# Shaping a minibinder against a DeoR family regulator

A phenylalanine on a loop of the target lies against both helices of a 63-residue minibinder. The target is a DeoR family transcriptional regulator from Bacillota, and the sequence used here may represent just one of its domains. All structures and effects on binding described below are judgments from computer modelling, with none measured in the laboratory.

Target sequence: QDPTMVEKSSKHNQINQHIANYAASVVEQGDCIYLDAGSTTFEMIPFLINKDVTVVTNGLMHIEALVENNIRAYLLGGMMKSRTKALIGAMAQESMQKYRFDKCFLGANGVHEQLGFTTPDPEEALLKQMALTLANEGYFLIDESKFSEVAFAKIANVEDANIITNHLEIDLEKYKKQTNVIEADKQ

Starting binder sequence: SEEARKKFERDSRNFVDFIGEKEEELEELSEEDTLNRTYTKQLITQTTEQFALYVKVYEEENG

Folding the sequences together gives this model.
Amino acid sequence: QDPTMVEKSSKHNQINQHIANYAASVVEQGDCIYLDAGSTTFEMIPFLINKDVTVVTNGLMHIEALVENNIRAYLLGGMMKSRTKALIGAMAQESMQKYRFDKCFLGANGVHEQLGFTTPDPEEALLKQMALTLANEGYFLIDESKFSEVAFAKIANVEDANIITNHLEIDLEKYKKQTNVIEADKQ
Amino acid sequence: SEEARKKFERDSRNFVDFIGEKEEELEELSEEDTLNRTYTKQLITQTTEQFALYVKVYEEENG
């Protein structure tokens, strides 16, 4: 269940920008990266200018923004899911297998200490999982609202990827025991 | 809690509907369409396994 874009964009835009800015700073000159379709990964794109990076994505909005910013980009094949504007399905999976990534940047709808990273759509979960296995380093871009939340489909275990988040009032110890948790606004 | 129970029931219905839909898709695919059959079988298997874990965790937290 997604809130309206207007009501959440002002608050989450600031949080997303901090997370996206840090995530972009992790990208090294000449990297090949995967950008997952999602609002926070979308916010990374302006910060990738002049890094001489190559980007693979399944996001319709992402490929358009990458082209507009003159960033070398490849779009996966597959079936377009209109709600998320993400490419999914057998051909998305098949085309992704042709790549290897230095880093991947993924979104999730929840992260739970036992259930891991989750999202509502199993087909999106499967593709995110594959990106993580094809990357040397994986990062989930998680704002505070996603902790202790569980969506229908599992992407990966907590230990399988780094977490980039905003500063949280809650205790993150149960996640920090399993993986690297980076609070972007403290960087 | 009541909110957690309602969410779990909704997710369980979504699981059943999803699996049913994918099983129908598998039945309609040509036997020669190896790519789509393999993908659909993978999706069914992984979703089923992941939902079993979800049920276990739900029962541990709400039992």

The loop phenylalanine is the target's Phe152. Binder helix 1 runs past it and the target's Pro122, while helix 2 stretches from the target's Ala90, across Glu123 and Leu126, to Leu115 and Val150. Residues numbered up to 63 belong to the binder, and all those with higher numbers belong to the target.

Each step makes one substitution in the current lead, meaning the best design so far, and compares the two.

## Step 1: Glu32Asp

Binder Glu32 sits in a loop and makes no lasting contact with the target. With aspartate there, the design comes out level in the prediction. The shorter side chain keeps the negative charge and likewise stays clear of the target, so the interface probably has little reason to respond. The starting design remains the current lead.

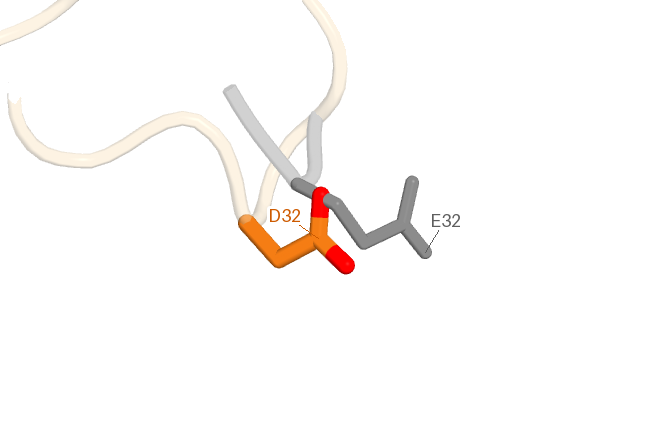
Glu32Asp, with the old side chain in gray and the new in orange; target residues are blue in the close-ups, though none is near enough to appear here. The close-ups each come from a single predicted structure, whose polar contacts are dashed; the description keeps to bonds found in a majority of the models.

## Step 2: Gln42Trp

On helix 2, Gln42 hydrogen bonds to the target's Gln93 and rests against Leu126. Tryptophan in its place comes out far behind in the prediction.

The indole ring still meets Leu126, but the bond to Gln93 is gone. Farther along the helix, Gln50 loses its bond to the Lys154 backbone, while Thr47 gains contact with Pro122. A bulky ring seems a poor replacement for a slim polar partner and may shift how the helix sits. Gln42 stays.

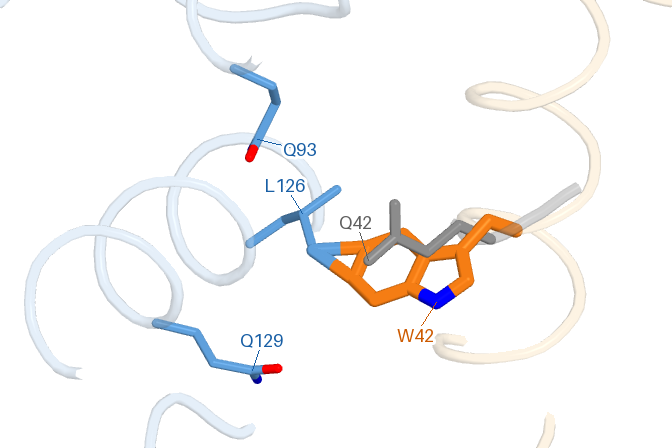
Gln42Trp beside target residues Gln93, Leu126 and Gln129.

## Step 3: Gln50Gly

Gln50, also on helix 2, lies against the target's Lys154 and hydrogen bonds to its backbone. The glycine variant comes out ahead in the prediction and becomes the current lead.

Gly50 only grazes Lys154, and Thr47 now reaches Pro122. These contacts do not readily explain the gain, since a hydrogen bond is lost and glycine usually destabilizes a helix. Removing the side chain may let the helix settle more comfortably against the target.

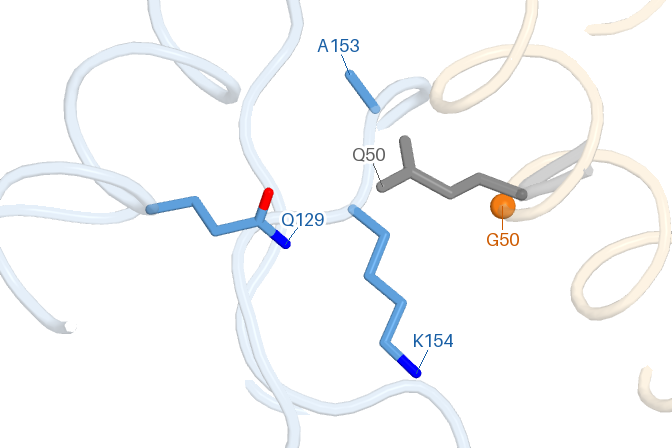
Gln50Gly with target residues Gln129, Ala153 and Lys154.

## Step 4: Tyr39Phe

Tyr39 on helix 2 nestles among the target's Gly89, Ala90, Gln93, Glu123 and Leu126, and hydrogen bonds to Glu123. Phenylalanine, which lacks only the hydroxyl group, falls far behind in the prediction.

The ring keeps the same neighbours but cannot make the hydrogen bond. Elsewhere, binder Phe51 leaves Phe152, and binder Glu61 comes close to the like charge of the target's Glu113. The likeliest lesson is that the Glu123 carboxylate needs a polar partner when a ring lies beside it. The lead keeps its tyrosine.

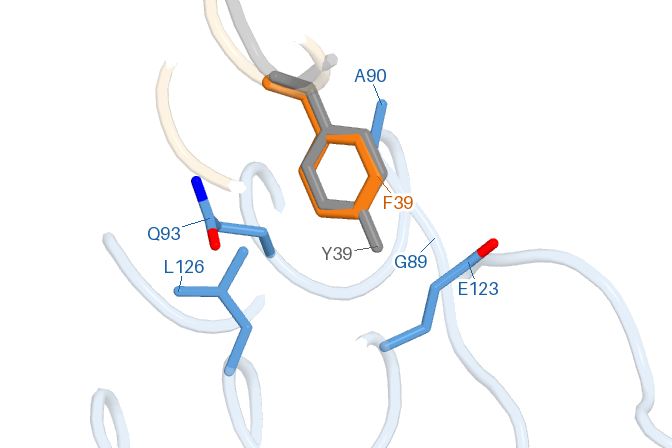
Tyr39Phe among target residues Gly89, Ala90, Gln93, Glu123 and Leu126.

## Step 5: Leu53Ile

Toward the end of helix 2, Leu53 leans on the target's Leu115. Its isomer isoleucine puts the design far behind in the prediction, and the substitution is dropped.

The modelling cannot place this variant on the target with confidence, so there are no new contacts to interpret. Isoleucine branches closer to the backbone than leucine, which may spoil the fit against Leu115 or suit the helix less well.

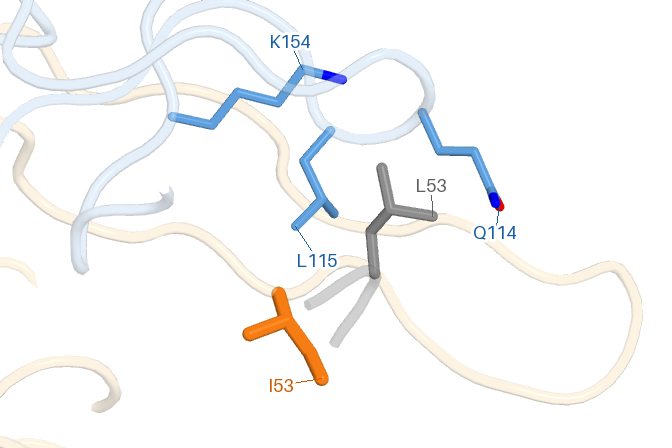
Leu53Ile laid onto the earlier design's pose, near target residues Gln114, Leu115 and Lys154.

## Step 6: Asn14Lys

Asn14 on helix 1 just brushes the target's Phe152. With lysine at this position, the design comes out ahead in the prediction and takes over as the current lead, retaining Gly50.

Lys14 lies properly against Phe152, plausibly because its long hydrocarbon stem can cover a ring that asparagine scarcely reaches. Other contacts rearrange as well. Gln46 gains a hydrogen bond to the Lys154 backbone, and Leu53 meets Lys154. Meanwhile the salt bridge from Lys22 to Glu123 disappears, as do the contacts of Thr47 with Pro122 and Phe51 with Phe152. The gain may therefore reflect more than the local fit.

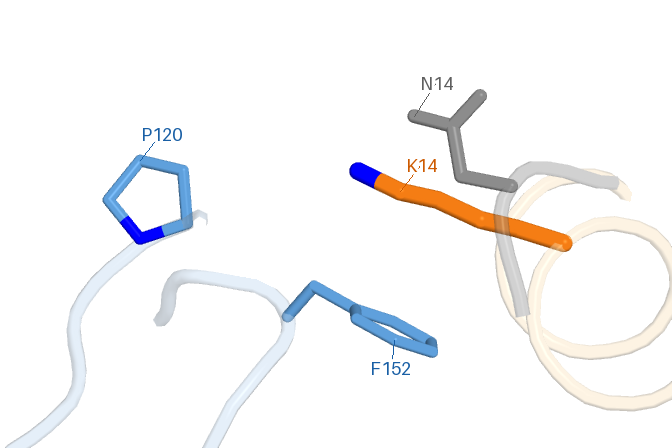
Asn14Lys next to target residues Pro120 and Phe152.

## Step 7: Gly63Gln

Gly63, the binder's C-terminal residue, has no persistent contact with the target. Glutamine leaves the prediction essentially unchanged. The added side chain finds no stable partner either, as is reasonable for a chain end outside the interface, and it is not carried forward.

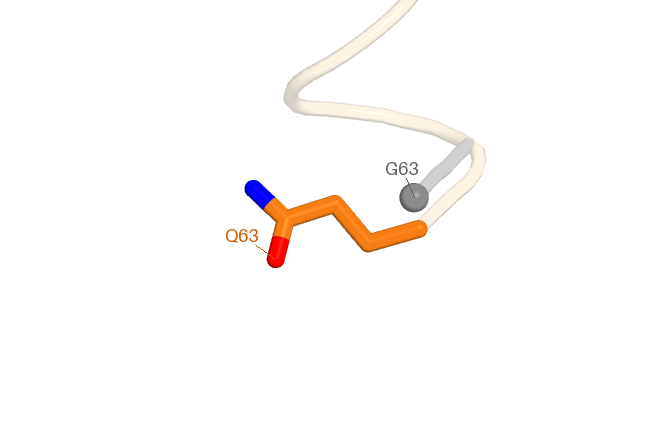
Gly63Gln, with no target residue close enough to be drawn.

## Step 8: Glu23Leu

Glu23 belongs to helix 1 and does not consistently touch the target. In the prediction, the leucine variant comes out even with the current lead, which stays as it is. Leu23 also remains out of contact. A hydrophobic side chain presumably offers little to the interface when no target surface is within reach.

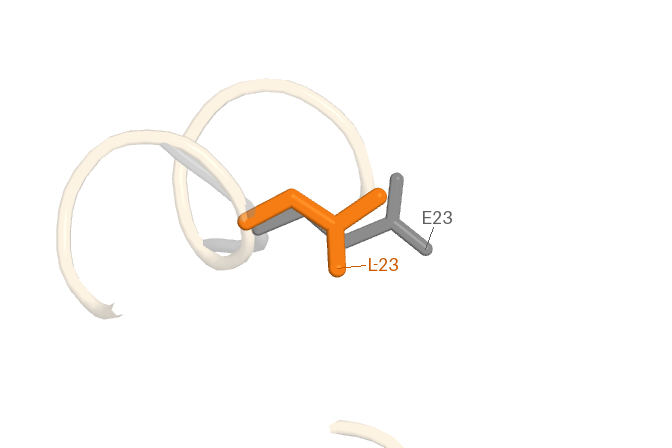
Glu23Leu, shown without target residues because none lies nearby.

## Step 9: Phe18Gln

The ring of Phe18, on helix 1, rests on the target's Pro122. Exchanging it for glutamine sends the design far behind in the prediction.

Gln18 abandons Pro122 and only skims Phe152. The losses spread: Lys7 no longer bonds to the Val150 backbone, Lys14 leaves Phe152, and Gln42 loses its bond to Gln93. Aromatic rings stack well against proline, and this pairing may hold helix 1 in position for its other contacts. Phe18 is retained.

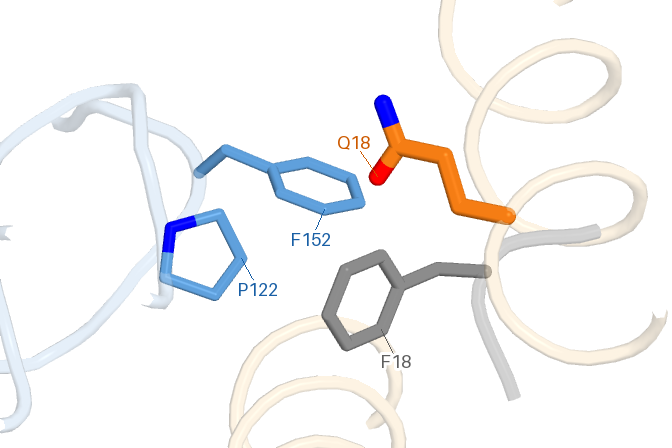
Phe18Gln with target residues Pro122 and Phe152.

## Step 10: Leu35Met

Near the start of helix 2, Leu35 fits against the target's Ala90 and Glu94. Methionine comes out far behind in the prediction and is not adopted.

No reliable arrangement of the complex emerges, so contacts cannot supply an explanation. Methionine is hydrophobic and similar in size, but it is unbranched and more flexible. This spot may depend on the compact shape of leucine.

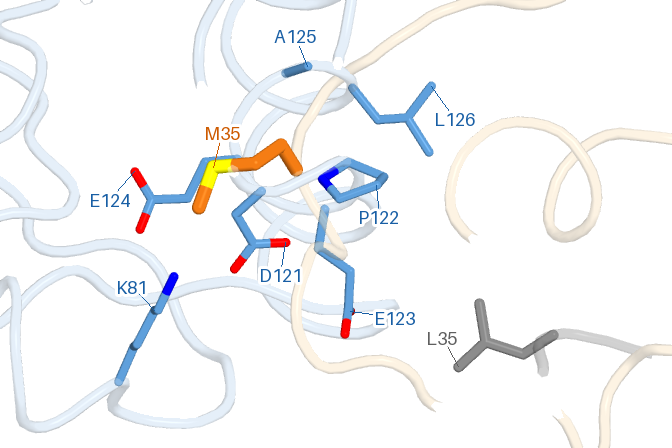
Leu35Met laid onto the earlier design's pose, with target residues Lys81, Asp121, Pro122, Glu123, Glu124, Ala125 and Leu126 drawn.

## Step 11: Tyr39Arg

In the current lead, Tyr39 still bonds to the target's Glu123 and spans the surface from Gly89, Ala90 and Gln93 to Leu126. The prediction places the arginine variant far behind.

Arg39 forms a salt bridge with Glu123 and keeps touching Gly89, Ala90 and Gln93. However, it loses the ring's snug fit against Glu123 and Leu126, and Gln42 lets go of Gln93. Together with Tyr39Phe, this suggests that the site needs both an aromatic ring and a hydrogen bond donor. Tyrosine supplies both and stays.

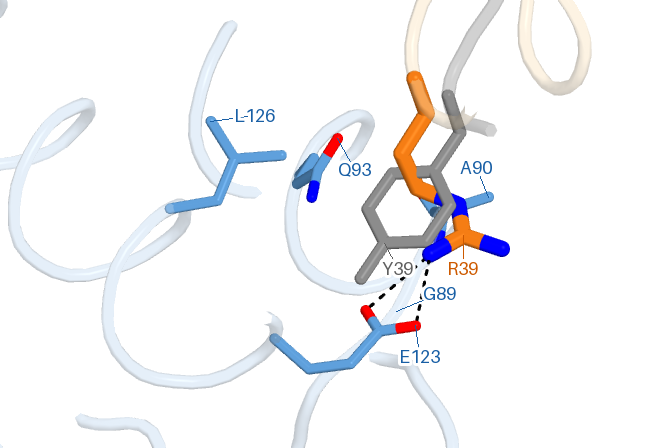
Tyr39Arg amid target residues Gly89, Ala90, Gln93, Glu123 and Leu126.

## Step 12: Asp11Glu

Asp11 on helix 1 makes only glancing contact with the target's Phe152. Lengthening it to glutamate makes no real difference in the prediction. Glu11 touches the ring just as lightly, probably because an extra methylene group still leaves a carboxylate facing a nonpolar surface. The current lead is unchanged.

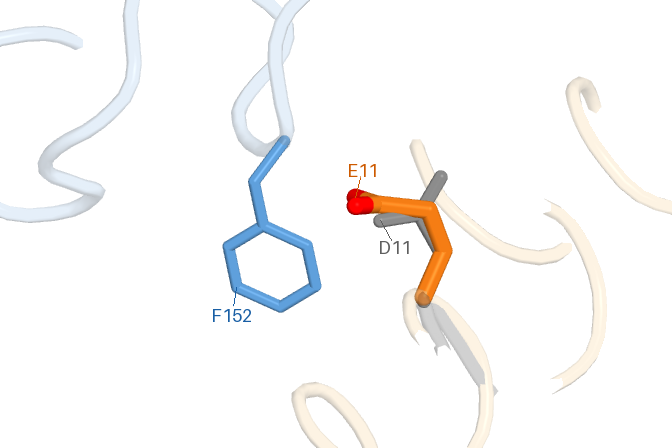
Asp11Glu beside the target's Phe152.

## Step 13: Leu43His

Leu43, one helical turn from Tyr39, sits against the target's Pro122, Glu123 and Leu126. With histidine, the design comes out far behind in the prediction, so leucine stays.

His43 keeps these neighbours and adds a hydrogen bond to Glu123. Asp11 also settles against Phe152, Tyr54 meets Val150, and Lys22 regains its salt bridge to Glu123. The contacts alone do not account for the result. Burying a polar ring between proline and leucine may cost more than the added interactions repay.

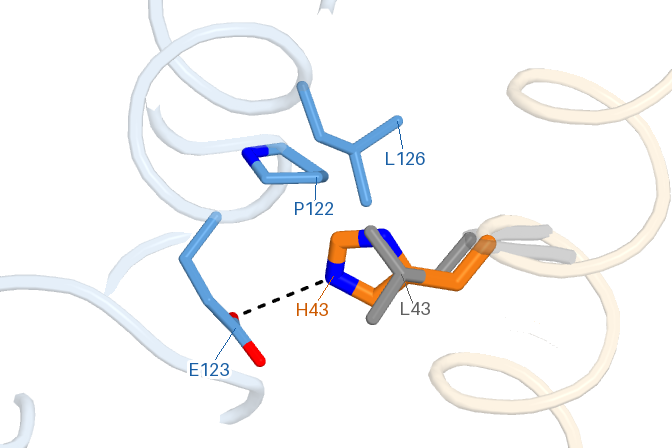
Leu43His against target residues Pro122, Glu123 and Leu126.

## Step 14: Lys14Phe

Lys14 lies along the target's Phe152. Phenylalanine here comes out about level in the prediction, and the lead keeps lysine.

Phe14 touches both Pro122 and Phe152, while binder Asp11 and Phe51 also come against Phe152, without a net advantage. Since lysine and phenylalanine fare alike and asparagine less well, reaching the ring with nonpolar atoms seems to matter more than carrying a positive charge.

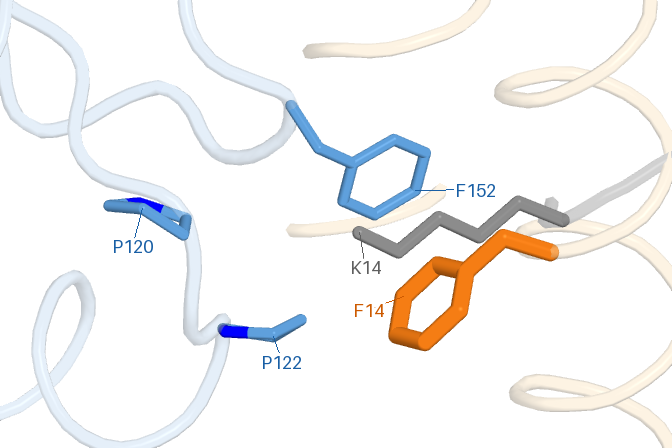
Lys14Phe near target residues Pro120, Pro122 and Phe152.

## Step 15: Leu35Gly

Leu35 covers the target's Ala90 and Glu94 in the current lead. Removing its side chain leaves the design far behind in the prediction, and the substitution is discarded.

As with methionine, the binder's position on the target becomes uncertain. Glycine offers nothing to cover this patch and may loosen the start of the helix. Both results are consistent with a need for a side chain of leucine's particular shape.

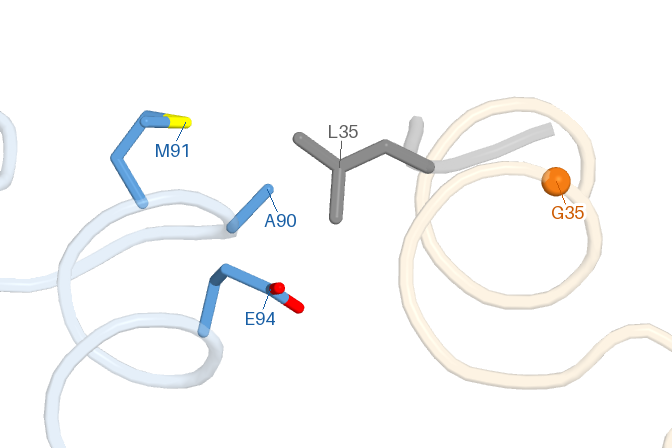
Leu35Gly laid onto the earlier design's pose, alongside target residues Ala90, Met91 and Glu94.

## Step 16: Asp11Phe

Asp11 remains at the fringe of the target's Phe152, hardly in contact. The phenylalanine variant comes out ahead in the prediction and becomes the current lead, keeping Lys14 and Gly50.

Phe11 spreads across the target's Val150, Ala151 and Phe152. In addition, Lys14 hydrogen bonds to the Pro120 backbone and Tyr54 meets Val150. Because glutamate brought no benefit here, the gain probably comes from matching a hydrophobic loop with a broad nonpolar ring.

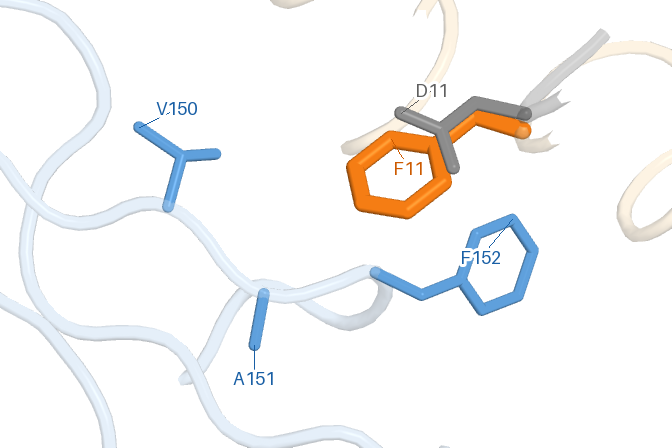
Asp11Phe against target residues Val150, Ala151 and Phe152.

## Step 17: Asn36Leu

Asn36 on helix 2 lightly touches the target's Ala90. Leucine comes out neither ahead nor behind in the prediction. It reaches Ala90 no better, and neighbouring Leu35 loses its contact with that residue. The position appears too peripheral for added hydrophobicity to help, and Asn36 stays.

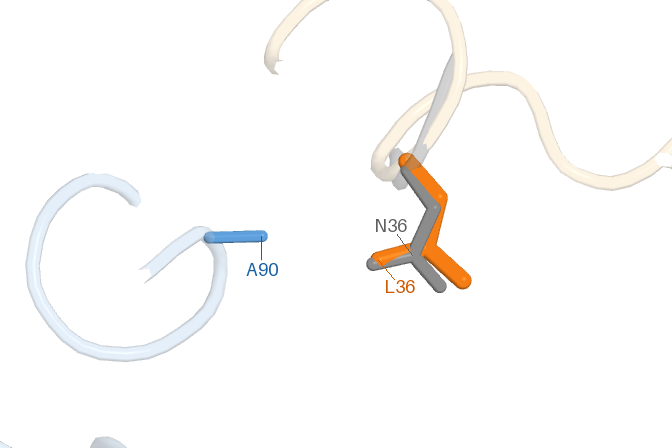
Asn36Leu next to the target's Ala90.

## The resulting design

The best design is the one from step 16, combining Asp11Phe, Asn14Lys and Gln50Gly. It comes out far ahead of the starting binder in the prediction, and its interface is modelled with confidence.

Final binder sequence: SEEARKKFERFSRKFVDFIGEKEEELEELSEEDTLNRTYTKQLITQTTEGFALYVKVYEEENG

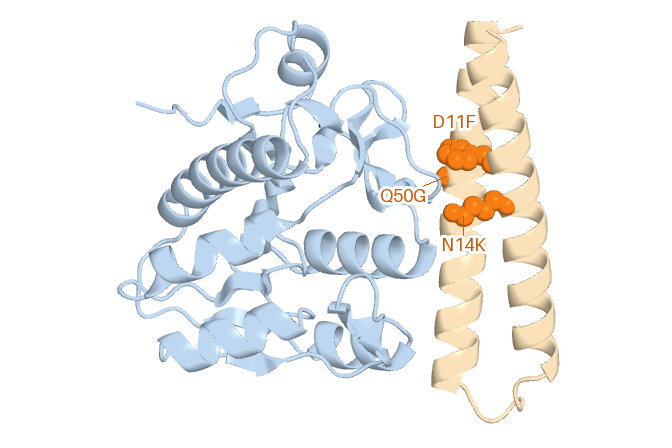
The whole final complex, with the target in pale blue, the binder in pale orange and the side chains that differ from the start as orange spheres.

## What this target wants from a binder

On helix 1, the predictions favor nonpolar cover for the target's Phe152 loop and Pro122. That means an aromatic ring at binder position 11, a side chain long enough to reach Phe152 at position 14, and phenylalanine at position 18. Phe15 and the bond from Lys7 to the Val150 backbone also contribute contacts, though neither position was varied.

On helix 2, they favor Tyr39, with its ring against the target and its hydroxyl bonded to Glu123, and Gln42 as a partner for Gln93. Leucine is preferred at position 35 against Ala90 and Glu94, at 43 between Pro122 and Leu126, and at 53 against Leu115. Glycine is favored over glutamine at position 50, for reasons that remain uncertain.

The predictions argue against polar replacements at positions 18 and 43, a bulky ring at 42, and giving up either the ring or the hydroxyl at 39. Even seemingly conservative substitutions at 35 and 53 are best avoided. Those tried at positions 23, 32, 36 and 63, outside or at the edge of the interface, offer no predicted benefit.